Redesigning a minibinder against a VOC family protein from Ruegeria

The target, a VOC family protein from Ruegeria, has the sequence: MPHVSLKNTITFAISVRDRHVSADWYRDMLGFELTHHIDEAGWSEMRTNVDGVTLGLGEQAEPSPGNCVPVYEVGDIATARGALEAAGVAFDGPTETIEGMVSTATFYDPDRNAMMLAQDLTGG

The starting minibinder has the sequence: SVRAAQRLLRRYQRAAERIVRAYRRDPRDQRVRRAAERLLREIRRDYRRHKAAFQAMPEGQKVLLVRIVKTLKRILRGFETGASPEAVLRR

Backbone model:
């Protein structure tokens, strides 16, 4: 049985040099649909062909190959983090919380691949 | 520097929390709308000025900034449409 219960949504966050160029590339090559440009954070989002799966394009001057970070949505991040920590999973610092908005936490698999949990707090 | 961006992020976090609470309390209060607009302008200005520093933050903090901006934009749409805070913020 899994230690956590994930929602049926995920964002793949990747770093790119130019989010506008990349958005056009993903549209043209894979048929993804741009949903948002968020200029205030250098971020663009695209709907993929899979319901519930979003591609996030974060701008960075020198993006490295293999920079993808999956962001897993959970209903209760404290419970999820507690279960993962009890199972020996390493986290990067404390859970970051903005009351009424979001909580996020970064963790690592056995090979040090970075993953994130996110809880949407906007519904209460 | 990254530390300067992190300090700015903490200020945005506190301001955003106050805005969300005020919005839930009175979703027609134009002072809340104006505060959200001001914070978005501040974030946009700071990001452009300190782009490299924001980009060098840990991934969790970068995602956090995205979530702040998305929520503020949802609130502003709520003032435009008249939708309830529950409907606006649940997205």
């Amino acid at each position: 049985m899994p230690h956590v219960s994930l929602k049926n949504t995920i964002t793949f966050a990747i770093s790119v040099r130019d989010r506008h160029v990349s958005a056009d590339w993903y549209r043209d090559m894979l048929g993804f649909e741009l949903t948002h440009h968020i200029d205030e954070a250098g971020w663009s989002e695209m709907r993929t062909n899979v319901d519930g799966v979003t591609l996030g394009l974060g701008e960075q001057a020198e993006p490295s190959p293999g920079n993808c970070v999956p962001v897993y949505e959970v209903g209760d991040i404290a419970t999820a983090r507690g279960a993962l920590e009890a199972a020996g999973v390493a986290f990067d610092g404390p859970t970051e919380t903005i009351e009424g908005m979001v909580s996020t936490a970064t963790f690592y698999d056995p090979d040090r691949n970075a993953m994130m949990l996110a809880q949407d707090l906007t519904g209460g | 520097s990254v530390r300067a961006a992190q300090r700015l992020l903490r200020r945005y976090q506190r301001a955003a929390e106050r805005i969300v609470r005020a919005y839930r309390r009175d979703p027609r209060d134009q002072r809340v709308r104006r505060a959200a607009e001001r914070l978005l302008r501040e974030i946009r200005r700071d990001y452009r000025r300190h782009k490299a520093a924001f980009q060098a933050m840990p991934e969790g903090q970068k995602v956090l900034l995205v979530r702040i901006v998305k929520t503020l934009k949802r609130i502003l749409r709520g003032f435009e449409t008249g939708a309830s805070p529950e409907a606006v913020l649940r997205r």

All structures and effects on binding described here are computed predictions, not measurements.

Relative to the starting design, which serves as the first reference, R44Q is predicted to bind about the same. In binder helix 2, R44 forms a salt bridge with target E40. Glutamine keeps the contact without the charge, suggesting that this ion pair is dispensable. The reference is kept.

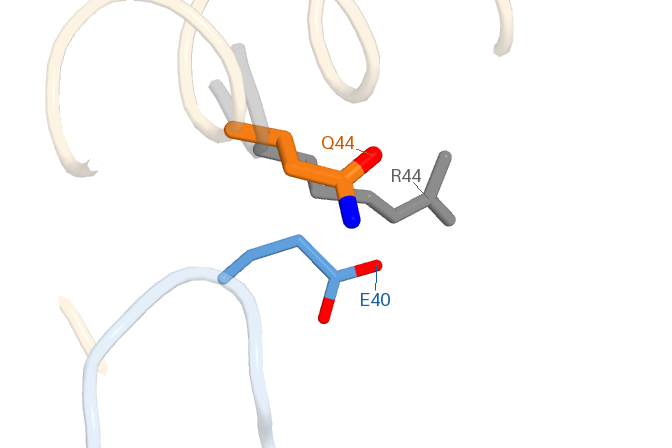
R44Q beside target E40, with the old side chain in gray, the new one in orange and the target in blue. These views use one predicted model apiece and draw its polar contacts as dashes; the text counts only contacts that most of the models share.

The predicted affinity of the R24K, E59P, R67K variant comes out even with the reference, which stands. In helix 1, K24 gives up a hydrogen bond to the backbone of target T122. In helix 4, P59 still touches target V69, while K67 trades a salt bridge with target E73 for one with D120. That exchange of acidic partners may preserve the attraction.

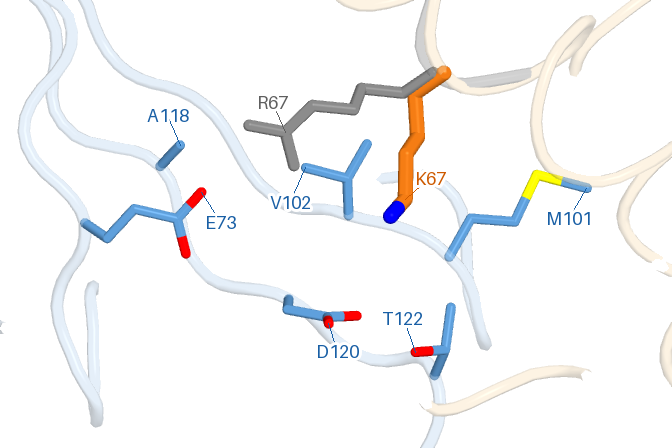
R67K with target E73, M101, V102 and D120.

The I43M, E59Q, G60E variant shows far better predicted binding and becomes the reference. M43, like the isoleucine before it, lies against target E40. Q59 retains the contact with target V69 and adds hydrogen bonds to S15 and the backbone of A13. An amide can donate hydrogen bonds as well as accept them, which may suit this strand better than a carboxylate. E60 reaches target M116, which glycine only grazed, although it also approaches the like charge of D92. No single change can be credited.

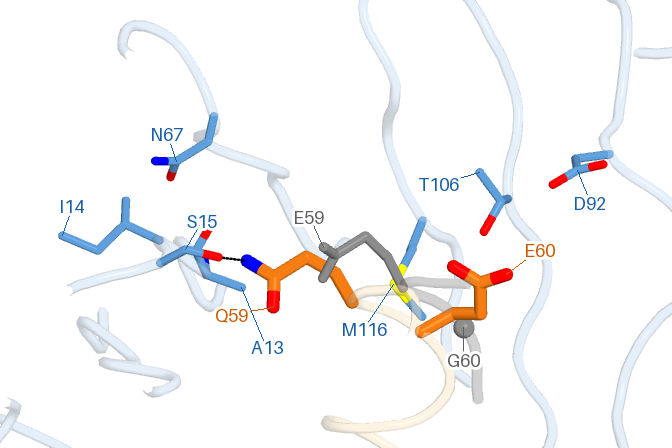
E59Q and G60E with target A13, S15, D92 and M116.

Consider R10Y. Relative to the reference, the predicted affinity is neither raised nor lowered, and the change is dropped. R10 in helix 1 by now only brushes target E96, and tyrosine finds no stable partner, so the position appears peripheral.

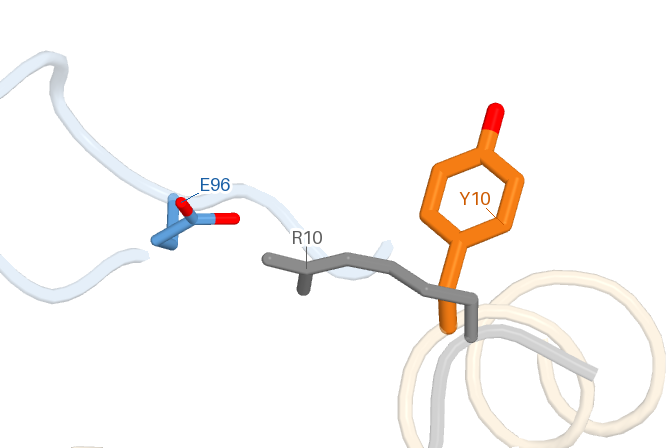
R10Y near target E96.

If K70L is introduced, binding is expected to weaken. K70 in helix 4 lays its hydrocarbon stem against target I38 and pairs its charge with E45. Leucine keeps the I38 contact and adds target H36, but this apparently cannot repay the lost salt bridge. Lysine stays.

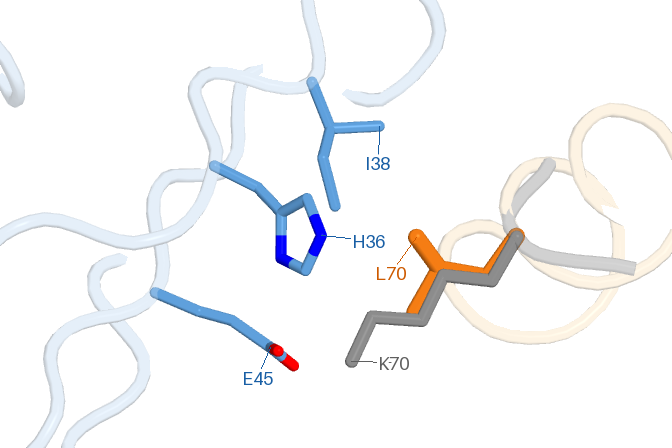
K70L with target H36, I38 and E45.

With L65T, K70A and R91I installed, the design is predicted to be an inferior binder and is set aside. T65 preserves the helix 4 contact with target A41, and terminal residue 91 is marginal in either form. Alanine at 70 loses both target I38 and E45, a plausible cause given the result for K70L.

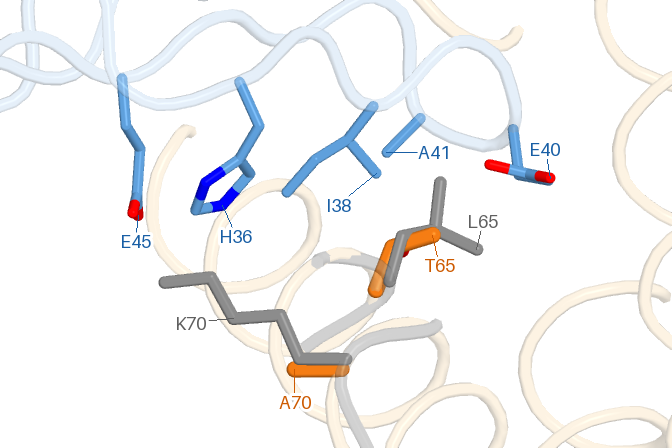
L65T and K70A with target I38, A41 and E45.

Relative to the reference, the R67D, T71F, R90L variant is predicted to bind worse, and it is discarded. D67 still meets target V102 but loses the salt bridge to E73, bringing a negative charge to an acidic neighborhood. F71 adds target T122 to the existing M101 contact, and residue 90 in helix 5 remains at the fringe. The charge reversal is a likely, though unisolated, cause.

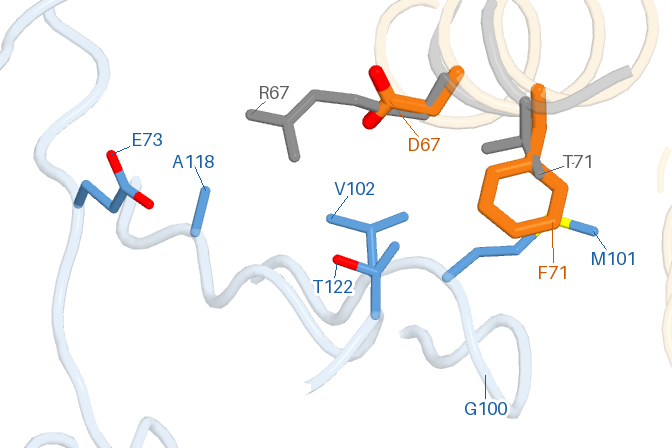
R67D and T71F with target E73, M101, V102 and T122.

The computed affinity of the A16G variant comes out ahead, making it the reference. A16 in helix 1 rests against target M101, whereas glycine scarcely reaches it. Elsewhere, binder E60 moves away from target D92 and gains a hydrogen bond to T104. Glycine usually destabilizes a helix, but here removing a methyl group may let the binder settle more favorably.

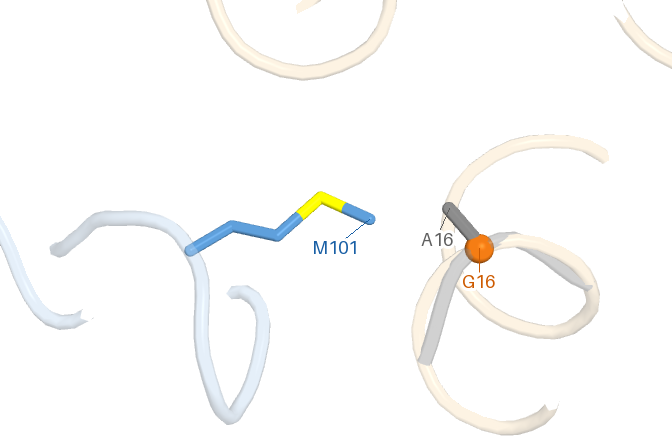
A16G beside target M101.

The G16F variant shows far poorer predicted binding, so glycine is retained. The ring contacts target I98 and M101, but binder V20 loses M101 and binder E60 loses target T104. Bulk at 16 seems to displace other parts of the interface, even when its own hydrophobic contacts look attractive.

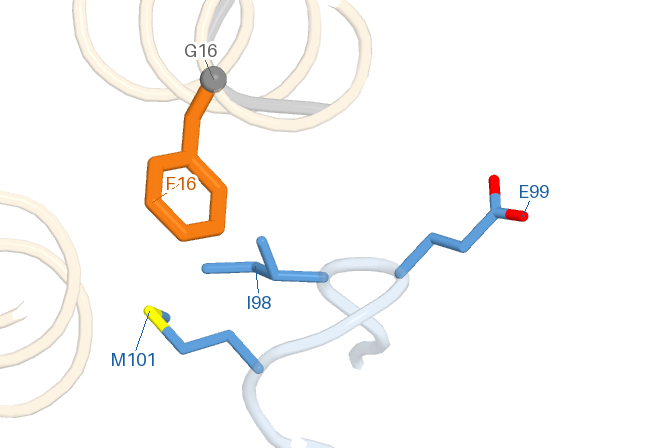
G16F with target I98, E99 and M101.

Consider R24F, E60Q and K62M together. The predicted affinity is lowered, and the reference remains. F24 exchanges the backbone hydrogen bond with target T122 for contact with G123. Q60 keeps target M116 but loses hydrogen bonds to T104 and T106. In helix 4, M62 touches target W43 instead of bonding to the backbone of target E59. Each change removes polar bonding, so any could contribute.

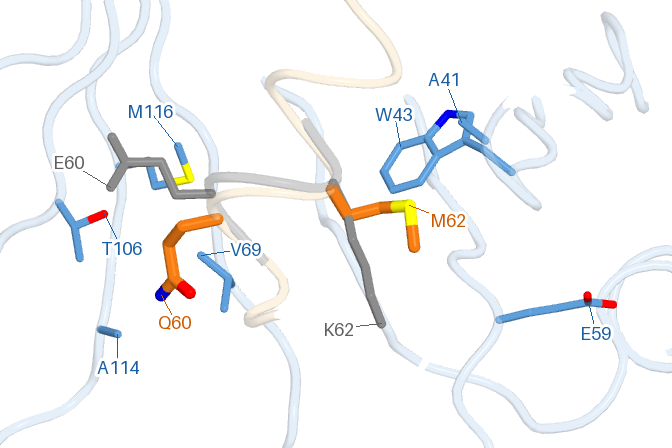
E60Q and K62M with target W43, E59, T106 and M116.

If E60L, K70R and R90L are introduced, binding is expected to weaken, so none is adopted. L60 touches target M116 but cannot hydrogen-bond to the two threonines. R70 keeps the salt bridge with target E45 while losing I38, and L90 gains contact with target G123. This variant and the previous one both hint that glutamate suits position 60, though neither isolates it.

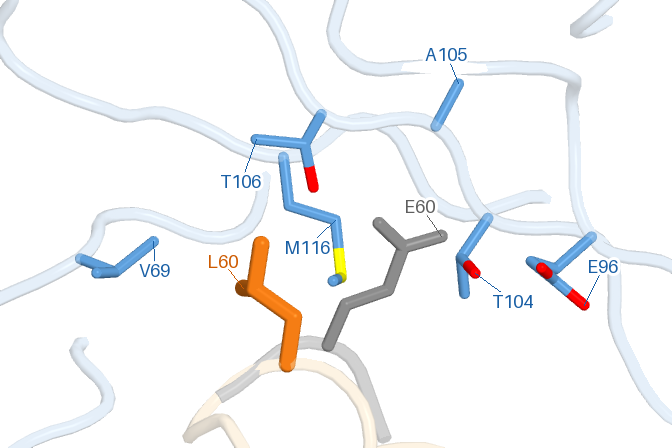
E60L with target T104, T106 and M116.

With R44L, R74K and L89N installed, the design is predicted to be a superior binder and becomes the reference. L44 gives up the salt bridge with target E40 but lies along both D39 and E40. K74 in helix 4 gains a hydrogen bond to target T122, while N89 in helix 5 largely releases that residue. Binder T71 now touches T122, and binder R24 bonds to the backbone of target L121, so this loop may be better accommodated. Binder E60 loses its bond to target T104, which is evidently not essential. The credit belongs to the set.

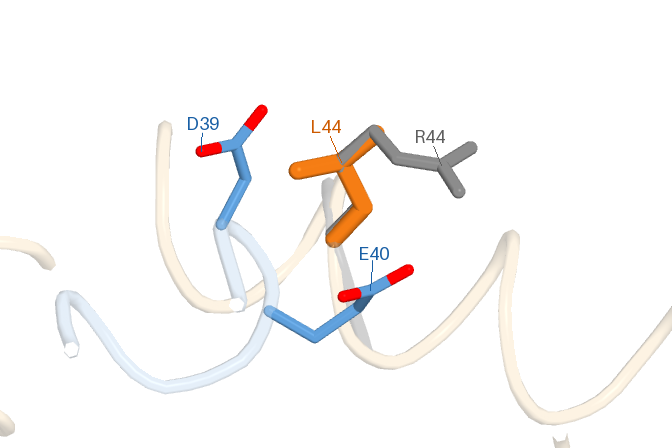
R44L with target D39 and E40.

Relative to this reference, the V20L, R21L, K70R variant is predicted to bind worse and is not kept. In helix 1, L20 holds target G100 but loses M101, and L21 forfeits a salt bridge with target E99. The binder also loses hydrogen bonds to target L121 and T122. Since R70 retains both target I38 and E45, the helix 1 changes are the likelier explanation.

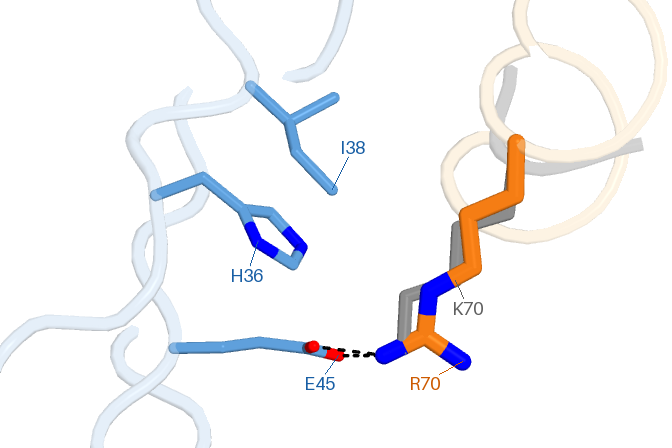
K70R with target H36, I38 and E45.

The predicted affinity of the Y47R, L65F, N89H variant comes out behind, leaving the reference in place. Y47 in helix 2 covers target E40, A41 and G42. Arginine hydrogen-bonds to the backbone there but covers less, and binder M43 also loses target E40. F65 still meets target A41, and H89 has no lasting contact. A flat ring may fit this turn better than a flexible charged chain, although the other changes could be responsible.

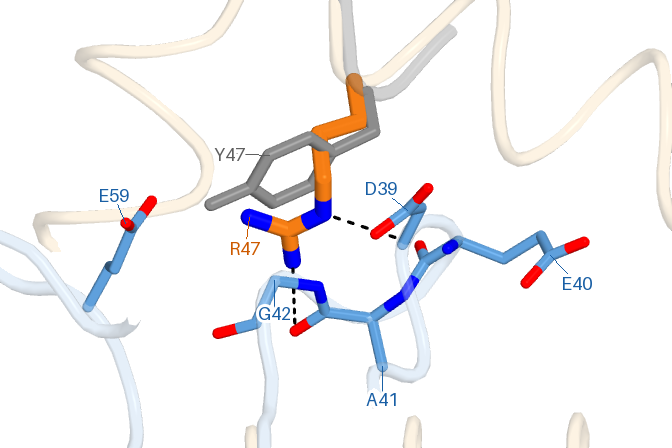
Y47R with target E40, A41 and G42.

The G16M, Q59Y, I68K variant shows far poorer predicted binding and is rejected. No reliable bound arrangement emerges, so the new contacts cannot be read. In the reference, G16 leaves room beside target M101, Q59 bonds to target A13 and S15, and I68 in helix 4 nestles against target I98 and M101. Crowding, lost hydrogen bonds and a charge on a hydrophobic patch are all possible causes.

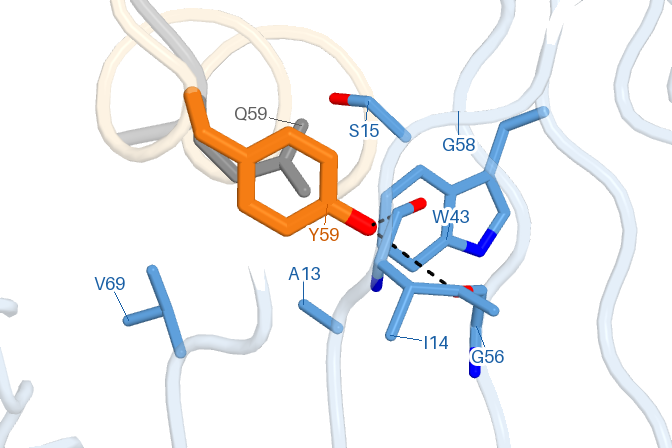
Q59Y with target A13, S15 and V69.

Consider K74Q. The predicted affinity is neither raised nor lowered, and lysine stays. Glutamine loses the hydrogen bond to target T122, so that bond alone probably does not explain the gain that accompanied R74K.

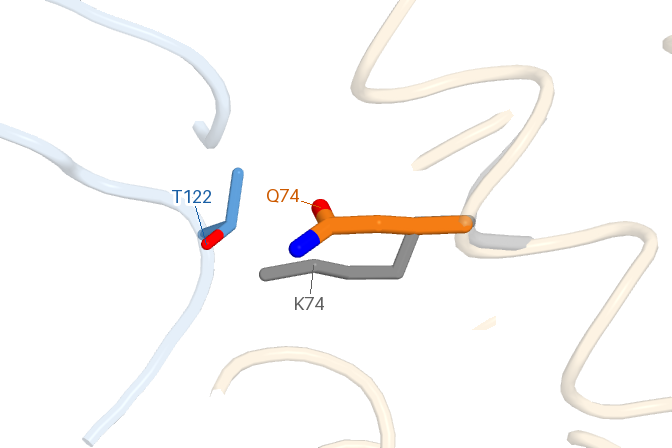
K74Q beside target T122.

If T71R is introduced, binding is expected to stay about the same. Arginine keeps the contacts with target M101 and T122 and adds a hydrogen bond to the backbone of G100, while binder K74 loses its bond to T122. The position appears to have room for a long side chain without profiting from it, and threonine is kept.

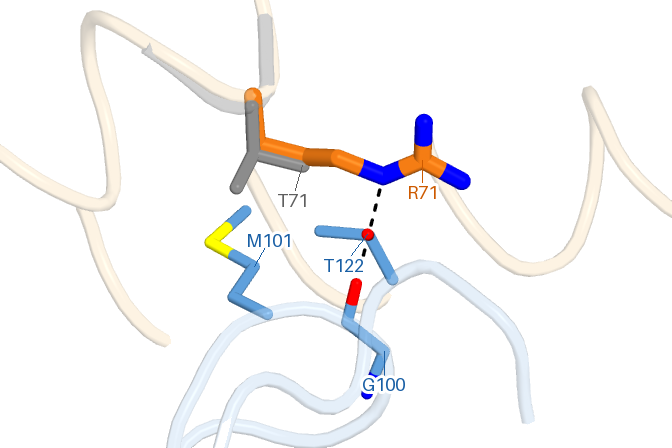
T71R with target G100, M101 and T122.

With Q55H, V63L and R67Y installed, the design is predicted to be an equivalent binder, and the reference holds. H55 in helix 3 preserves the contacts with target E59 and Q60 and adds a backbone hydrogen bond with A61. In helix 4, L63 touches target W43 as well as M116, while Y67 loses the salt bridge to target E73 but lies against V102 and T104. The added contacts may offset that loss, so a positive charge at 67 is not obligatory.

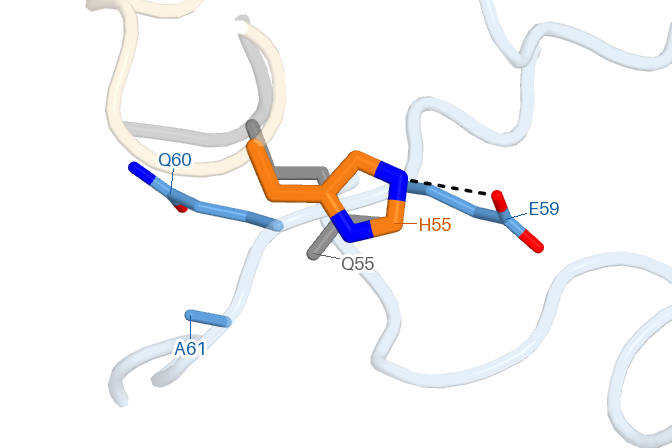
Q55H with target E59, Q60 and A61.

Relative to the reference, E17Q is predicted to bind about the same and is not adopted. In helix 1, glutamine still touches target I98 and E99. It removes the like-charge pairing with E99 but also loses the hydrogen bond to that residue's backbone, and the two effects may cancel.

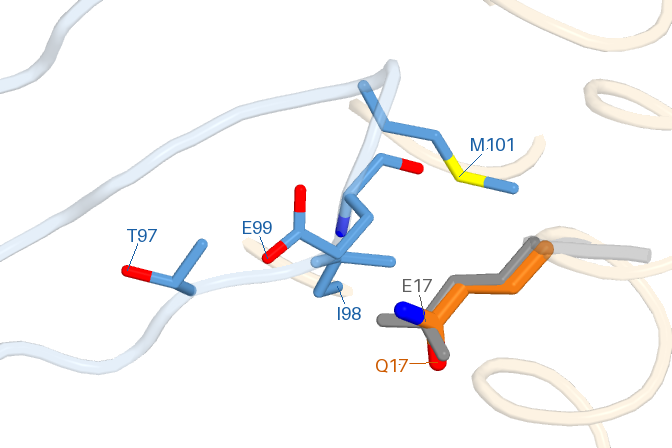
E17Q with target I98, E99 and M101.

The best design overall carries A16G, I43M, R44L, E59Q, G60E, R74K and L89N. It is predicted to bind far better than the starting design, with a confidently modelled interface.

Its sequence is: SVRAAQRLLRRYQRAGERIVRAYRRDPRDQRVRRAAERLLREMLRDYRRHKAAFQAMPQEQKVLLVRIVKTLKKILRGFETGASPEAVNRR

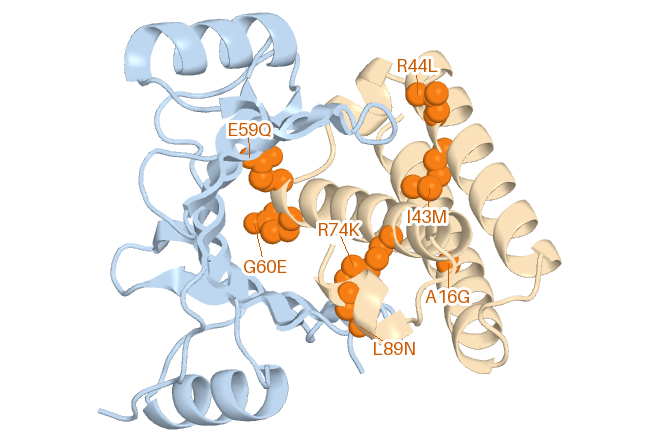
The final complex, with the target in pale blue, the binder in pale orange and the side chains that differ from the start as orange spheres.

The predictions favor an interface centered on binder helix 4. Its hydrophobic residues V63, L64, V66, I68 and V69 cover target M116, I98, W43, M101 and I38, although most were never varied. At one end, the models favor glutamine at 59 for hydrogen bonding to target A13 and S15, and glutamate at 60 beside target T106 and M116, both introduced along with M43. Further along, lysine at 70 serves target I38 and E45 together.

On the flanks, the predictions favor glycine at binder position 16 beside target M101, with V20 and R21 meeting the loop from target E99 to M101. In helix 2, M43, L44 and Y47 provide mostly nonpolar cover for target D39 to G42. Binder positions 10, 17, 71 and 74 tolerate the single changes tried. The predictions argue most clearly against bulk at 16 and a nonpolar residue at 70, and more tentatively against an acid at 67, a charge at 68 and the loss of the ring at 47.